Designing a minibinder against a bacterial carrier domain

A phenylalanine on a helix, flanked by aliphatic side chains, acidic residues and a loop histidine, marks the binding site on the target, a bacterial carrier domain-containing protein. All structures and effects described here are predicted, and none rests on a binding measurement.

Target sequence, possibly one domain of the protein: MNDQEIFQKLQCVIRNVLGVKLEQITLNSILVKDLGAESIDLLDLSFLIEDEFKISIEHNEFEKEVKTRIPGGEFEKEGSLTPAALEELKKALPEVDRSRLVPGFRKAEIPSLLTVSVFVRLIRRKLEQGKQAS

Starting minibinder, 82 residues: SYGDVFAQIEASSPEEALNAFLWIFARRFSDIRKALSGEEAEARIEELIRDFRAQLVDWAERHDFPEGLELFERFKDRLVAR

Predicted complex (target, then binder):
Amino acid sequence: MNDQEIFQKLQCVIRNVLGVKLEQITLNSILVKDLGAESIDLLDLSFLIEDEFKISIEHNEFEKEVKTRIPGGEFEKEGSLTPAALEELKKALPEVDRSRLVPGFRKAEIPSLLTVSVFVRLIRRKLEQGKQAS
Amino acid sequence: SYGDVFAQIEASSPEEALNAFLWIFARRFSDIRKALSGEEAEARIEELIRDFRAQLVDWAERHDFPEGLELFERFKDRLVAR
């Protein structure tokens, strides 16, 4: 399944969760800011993506990805991302607004960074992982 | 009974703990619907909801996090409606 096919299926899932029009949903759309997603919408979306694509998404998927790239595993202090975590997050999520990834950025704010294209890339990666394990 | 769900969660904030709690709830909800149907599924889902709600009410009071229950009820209603 290529990225265009993933995007088209994902568009329909997002429309069903958020009730927005398909044309509002672009690769660059920020789920929270542009499409009005709330925290429970993002949870909901994750499970519907699992069902649609037959993949497994973990609750803290992007945090786990970043942690594998910083020695010692120090991701946050008192809810704020460490400098090492910020730098690795910029690399892990090249699609997001980097101007927000500055000292003081809260771990809890990571979902508000997420664009549709981040999910397309995640889905593609999970589908490739499933093929390699089979 | 599903045991003490919050005891299984390692979180650095009430918001993170609630997010993890809701994730576990949704996973258990989905597992029931995949494994069972009809009246048996409905009974198990009602039991799941009752248990998770009771735990959240107690936890939210102890952590002064009143919005937690409202978020749970909204999320639960979406899963049920589906």

The binder faces the site with helices 1 and 3. Each round makes substitutions in the incumbent, the best binder design so far, and is judged against it.

Round 1. Problem: Binder Arg27, in helix 1, lies against target Phe47 and forms a salt bridge with target Glu50. What does p.Arg27Ile do? Solution: The variant ranks lower and is dropped. Ile27 only grazes Phe47, and the salt bridge is gone. Arginine probably suits this spot because its long stem covers the ring while its charged tip reaches the acid.

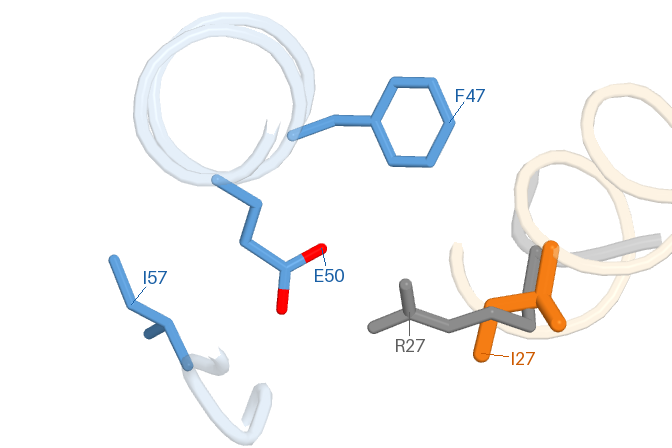
The p.Arg27Ile substitution, with the old side chain gray, the new one orange, and target Phe47, Glu50 and Ile57 blue. Each close-up shows one of several predicted models, with close polar atoms joined by dashes; only those that persist from model to model count as bonds in the text.

Round 2. Problem: Binder Phe75, in helix 3, contacts target Ile40, Leu43 and Asp44, while the terminal Arg82 pairs with Asp44 and touches target Leu48. How does p.Phe75Leu/p.Arg82Leu fare? Solution: It is a far poorer predicted binder. The leucines keep the hydrophobic partners, but neither reaches Asp44. Losing the ring, the salt bridge or both could be responsible.

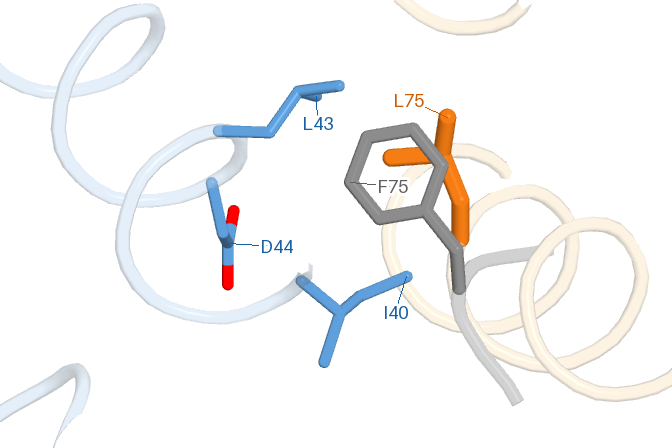
The p.Phe75Leu substitution beside target Ile40, Leu43 and Asp44.

Round 3. Problem: Binder Trp23, in helix 1, spans target Leu43, Ser46, Phe47, Ile57, Glu58 and His59. What follows from p.Trp23Ile? Solution: The ranking is about the same, and the incumbent stays. Ile23 retains Leu43 and Phe47. Elsewhere, binder Glu10 and Glu16 pick up target His59 and binder Ser30 meets Phe47, which may offset the lost contacts.

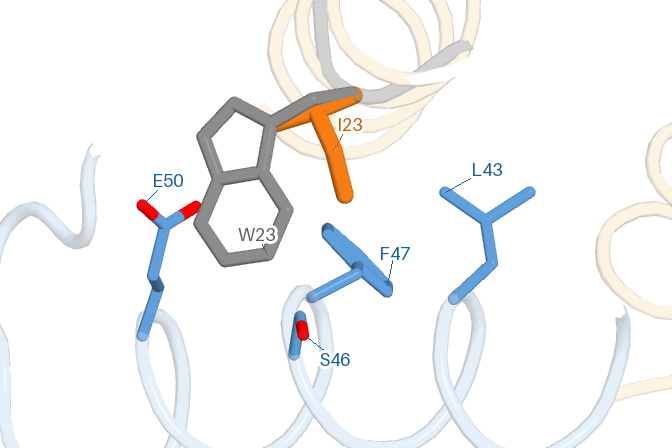
The p.Trp23Ile substitution near target Leu43, Ser46, Phe47 and Glu50, with the old binder overlaid on the new pose.

Round 4. Problem: Binder Asn19, in helix 1, rests against target His59 and hydrogen-bonds to it, and binder Arg82 contacts target Asp44 and Leu48. What is the effect of p.Asn19Gln/p.Arg82Asp? Solution: The pair is expected to reduce affinity greatly. Gln19 leaves His59 and merely brushes target Ser39 and Leu43, while Asp82 finds no lasting partner. An acid near Asp44 is probably repelled, though either substitution may contribute.

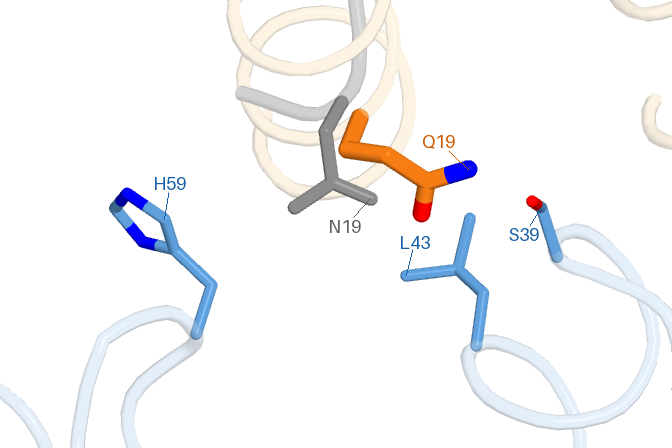
The p.Asn19Gln substitution with target Ser39, Leu43 and His59.

Round 5. Problem: Starting from the same contacts with target His59, Asp44 and Leu48, what does p.Asn19Gln/p.Arg82Met do? Solution: It underperforms in silico by a wide margin. Gln19 hydrogen-bonds to target Ser39 and Met82 keeps the Leu48 contact. These apparently cannot replace the His59 hydrogen bond and the Asp44 salt bridge, even with no added negative charge.

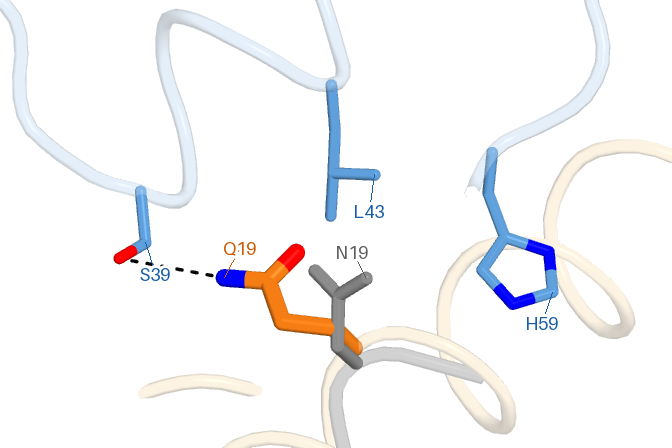
Target Ser39, Leu43 and His59 around p.Asn19Gln.

Round 6. Problem: Binder Glu16, in helix 1, forms a salt bridge with target Lys107 but sits near the like charges of target Glu63 and Glu76. How does p.Glu16Ser compare? Solution: It is a poorer predicted binder. Ser16 hardly reaches Lys107, suggesting that the salt bridge is worth more than relief from the nearby acids.

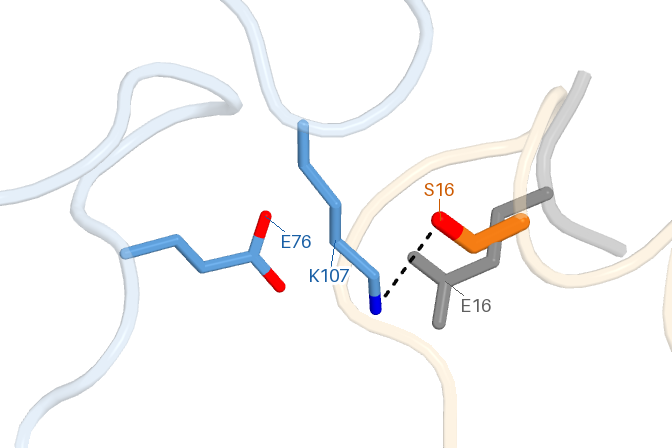
The p.Glu16Ser substitution with target Glu76 and Lys107.

Round 7. Problem: The methyl group of binder Ala26, in helix 1, touches target Phe47. What happens with p.Ala26Gly? Solution: The variant ranks higher and becomes the incumbent. Gly26 has little contact with Phe47, but binder Phe75 now reaches that ring, and binder Arg27 hydrogen-bonds to the backbone of target Ile57. Binder Asn19 loses its packing against target His59. Glycine usually costs helix stability, so a better fit of its neighbours may outweigh that cost here.

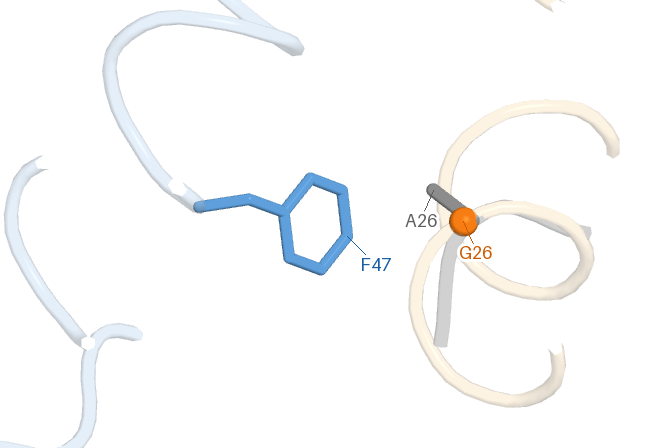
The p.Ala26Gly substitution opposite target Phe47.

Round 8. Problem: Binder Gly26 only skims target Phe47. What does p.Gly26Gln change? Solution: Predicted binding is essentially unchanged, so glycine stays. Gln26 lies against Phe47, with no net benefit. The position evidently tolerates a longer side chain, perhaps because glutamine can bend around the ring.

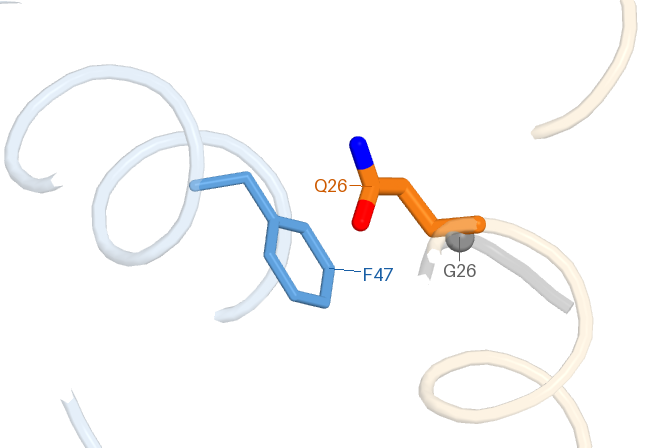
The p.Gly26Gln substitution opposite target Phe47.

Round 9. Problem: At that same light contact with target Phe47, how does p.Gly26Val fare? Solution: It ranks far lower. Val26 sits against Phe47, and binder Phe75 loses its contact with the ring. Since glutamine is tolerated, size alone is an unlikely cause. Valine branches right beside the backbone and may be unable to move its bulk aside.

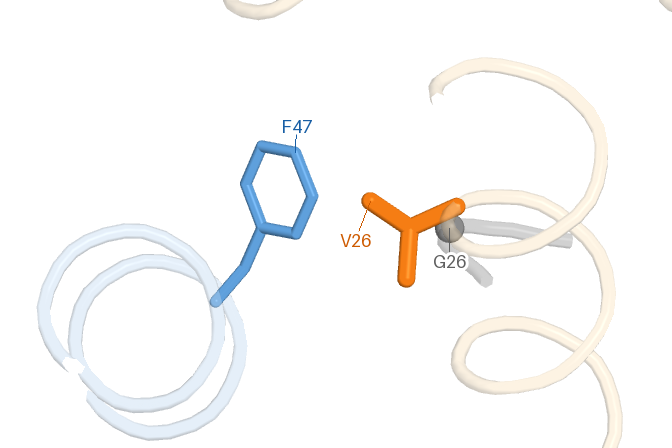
The p.Gly26Val substitution opposite target Phe47.

Round 10. Problem: Binder Ser30, in helix 1, has no stable partner, while Arg78, in helix 3, touches target Ile40 and forms salt bridges with target Asp41 and Asp44. What comes of p.Ser30Gln/p.Arg78Ile? Solution: It outperforms the incumbent in silico, and both substitutions carry forward. Gln30 reaches target Phe47, Ile78 lies against Asp44, and binder Asn19 settles back onto target His59. The added packing may outweigh the lost salt bridges, but neither substitution can be credited alone.

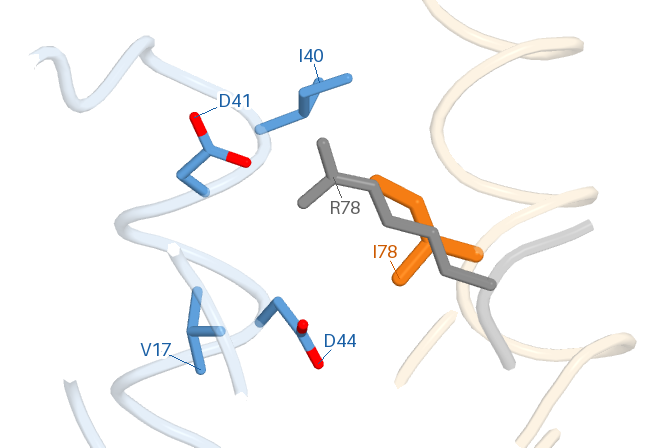
The p.Arg78Ile substitution among target Val17, Ile40, Asp41 and Asp44.

Round 11. Problem: Binder Ser12, in a loop, brushes target Glu76 and Lys107, and binder Leu22, in helix 1, rests on target Leu43. What does p.Ser12Lys/p.Leu22Trp do? Solution: A large reduction in affinity is expected. Lys12 makes no lasting contact, Trp22 scarcely meets Leu43, and binder Ile78 comes off target Asp44. The indole may fit poorly where leucine sat, although the lysine could share the blame.

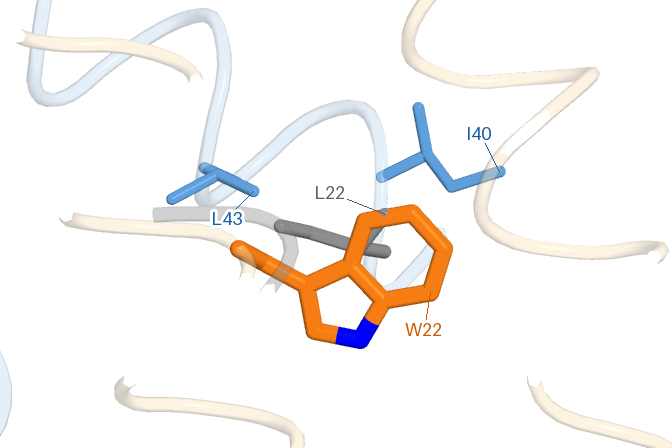
The p.Leu22Trp substitution beside target Ile40 and Leu43.

Round 12. Problem: Binder Glu16 pairs with target Lys107, and binder Leu22 contacts target Leu43. How does p.Glu16Lys/p.Leu22Ser compare? Solution: It is a much poorer predicted binder. The variant cannot be placed reliably on the target, so its contacts are unknown. Plausibly, lysine turns an attraction into a repulsion while serine removes a hydrophobic contact.

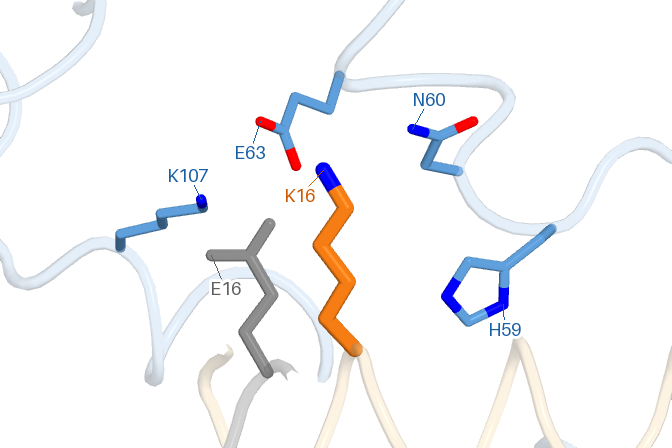
The p.Glu16Lys substitution, overlaid on the earlier pose, with target His59, Asn60, Glu63 and Lys107.

Round 13. Problem: Binder Leu22 rests on target Leu43, and binder Leu79, in helix 3, lightly touches target Asp44. What follows from p.Leu22Val/p.Leu79Asn? Solution: The design ranks far lower. Val22 still meets Leu43, but Asn79 has no steady partner, and binder Asn19 and Ile78 lose their packing against target His59 and Asp44, respectively. The pair may shift how the helices sit on the site.

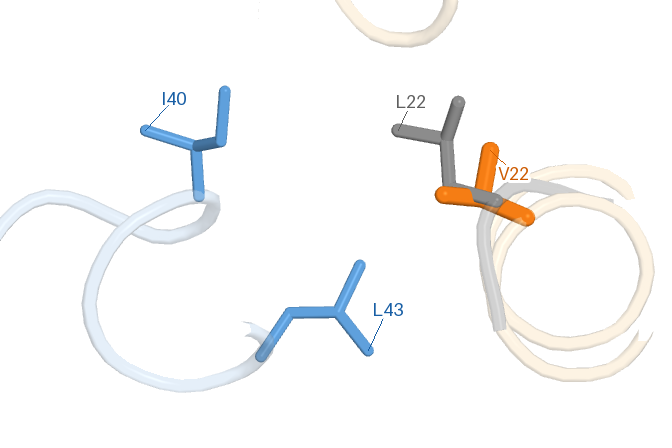
The p.Leu22Val substitution beside target Ile40 and Leu43.

Round 14. Problem: Binder Ile49, in helix 2, has no regular contact with the target, and binder Leu79 just reaches target Asp44. What is the effect of p.Ile49Val/p.Leu79Arg? Solution: The pair is expected to enhance affinity and gives the new incumbent. Arg79 forms a salt bridge with Asp44, and binder Gln30 gains a hydrogen bond to target Asp51. Val49 remains off the interface, so the new charge pair is the likelier cause, though an indirect effect of valine is possible.

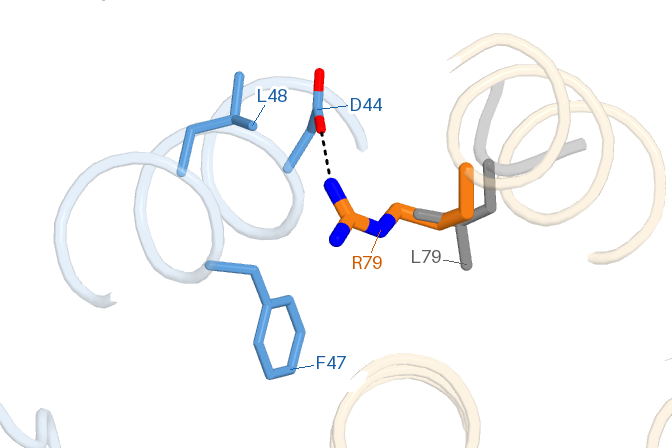
The p.Leu79Arg substitution with target Asp44, Phe47 and Leu48.

Round 15. Problem: Binder Phe75 now nestles among target Ile40, Leu43, Asp44 and Phe47. What does p.Phe75Leu do by itself? Solution: It underperforms heavily in silico. Leu75 keeps only Ile40, and binder Asn19 loses its hydrogen bond to target His59. Hydrophobicity alone seems insufficient here: the broad aromatic ring probably fills a space that leucine cannot.

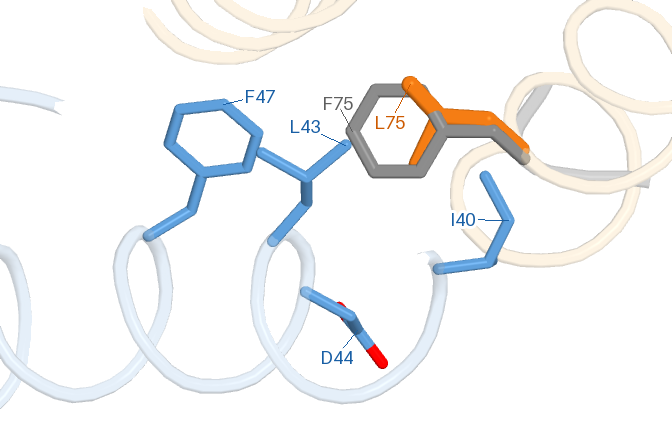
The p.Phe75Leu substitution among target Ile40, Leu43, Asp44 and Phe47.

Round 16. Problem: Binder Trp23 covers target Ser46, Phe47 and the loop from Ile57 to His59, while binder Gly26 skims Phe47. How does p.Trp23Leu/p.Gly26Leu fare? Solution: It ranks far below the incumbent. No dependable arrangement of the complex emerges, so contacts cannot explain the result. Isoleucine at 23 and glutamine at 26 are each tolerated in earlier designs, which hints at leucine's shape or the combination as the cause.

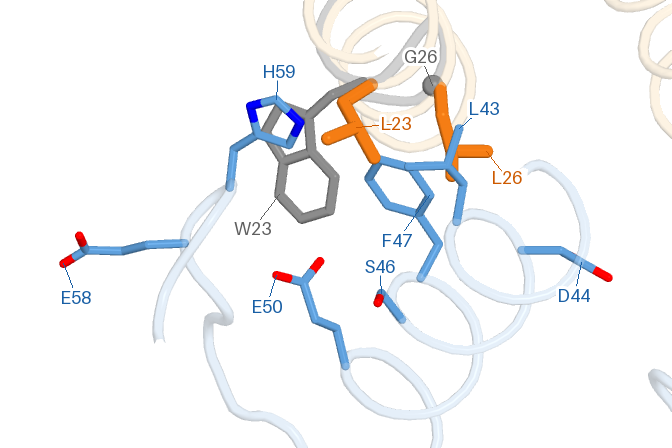
The p.Trp23Leu/p.Gly26Leu pair, overlaid on the earlier pose, with target residues including Leu43, Ser46, Phe47 and His59.

Round 17. Problem: In the incumbent, binder Ser12 hydrogen-bonds to target Glu76. What happens with p.Ser12Tyr? Solution: The two designs rank about level, and serine is retained. Tyr12 lies against target Glu78 and Gly79 instead, apparently an even trade of a hydrogen bond for surface contact.

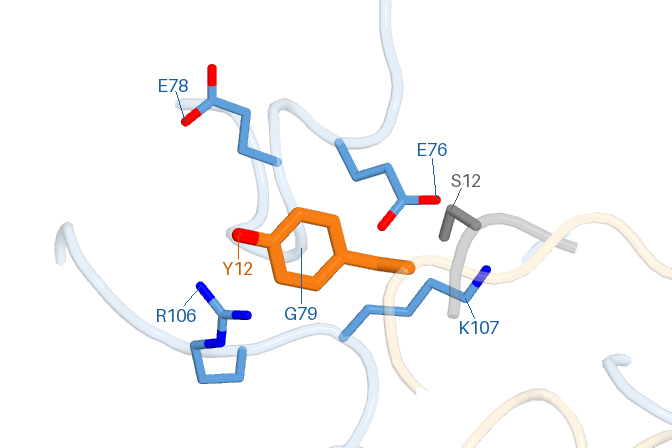
The p.Ser12Tyr substitution near target Glu76, Glu78, Gly79, Arg106 and Lys107.

Round 18. Problem: Binder Gly26 grazes target Phe47, and binder Phe75 contacts that ring along with target Ile40, Leu43 and Asp44. What comes of p.Gly26Glu/p.Phe75Arg? Solution: The result is a far poorer predicted binder, with no trustworthy placement on the target. Both substitutions bring charge to a largely hydrophobic patch, where shedding water is probably costly, and the ring at position 75 is lost too.

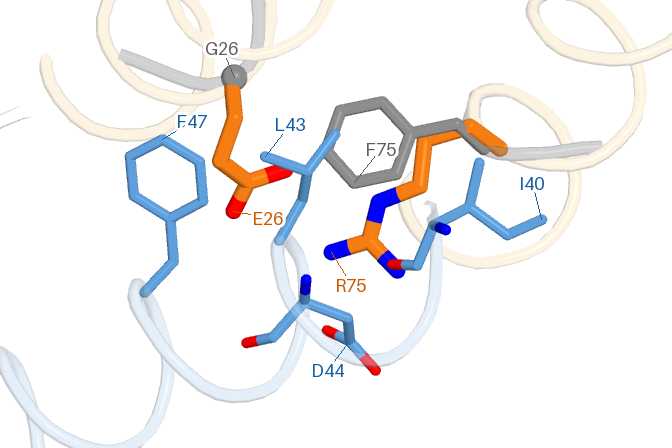
The p.Gly26Glu/p.Phe75Arg pair, overlaid on the earlier pose, with target Ile40, Leu43, Asp44 and Phe47.

The best design overall is the incumbent from round 14, carrying p.Ala26Gly/p.Ser30Gln/p.Ile49Val/p.Arg78Ile/p.Leu79Arg. It ranks far higher than the start, and its interface is predicted with confidence.

Final sequence: SYGDVFAQIEASSPEEALNAFLWIFGRRFQDIRKALSGEEAEARIEELVRDFRAQLVDWAERHDFPEGLELFERFKDIRVAR

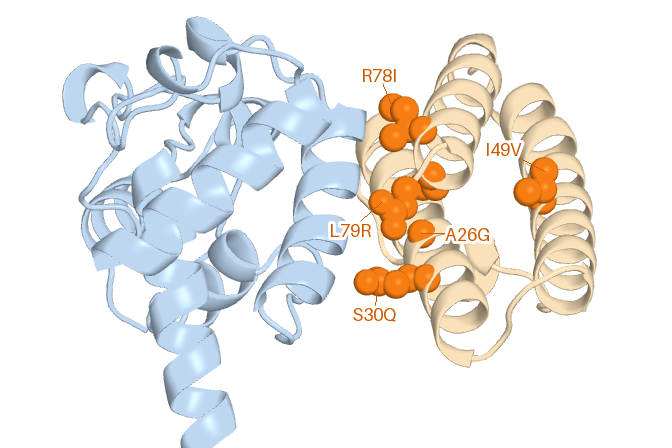
The whole final complex, with the target pale blue, the binder pale orange, and side chains that differ from the start as orange spheres.

The predictions favor a binder that closely covers the hydrophobic patch of target Ile40, Leu43 and Phe47. On the binder, that means phenylalanine at 75, probably leucine at 22, and a hydrophobic residue at 23, where tryptophan and isoleucine rank alike. Binder position 26 does best with glycine or flexible glutamine. Glutamine at 30 and isoleucine at 78 are favored as a pair, while position 12 accepts serine or tyrosine.

Around the patch, the predictions favor complementary charges: binder Arg27 for target Glu50, and binder Glu16 for target Lys107. Binder Arg79 and Arg82 facing target Asp44, and binder Asn19 facing target His59, also appear useful, though that evidence comes from paired substitutions. Binder Lys34 and Arg74 form modelled salt bridges with target Asp51 and Glu38, respectively, which no round tests. The predictions argue against valine at 26, leucine at 75, charged side chains at 26 and 75 together, and giving up the salt bridges at 16, 27 and probably 82.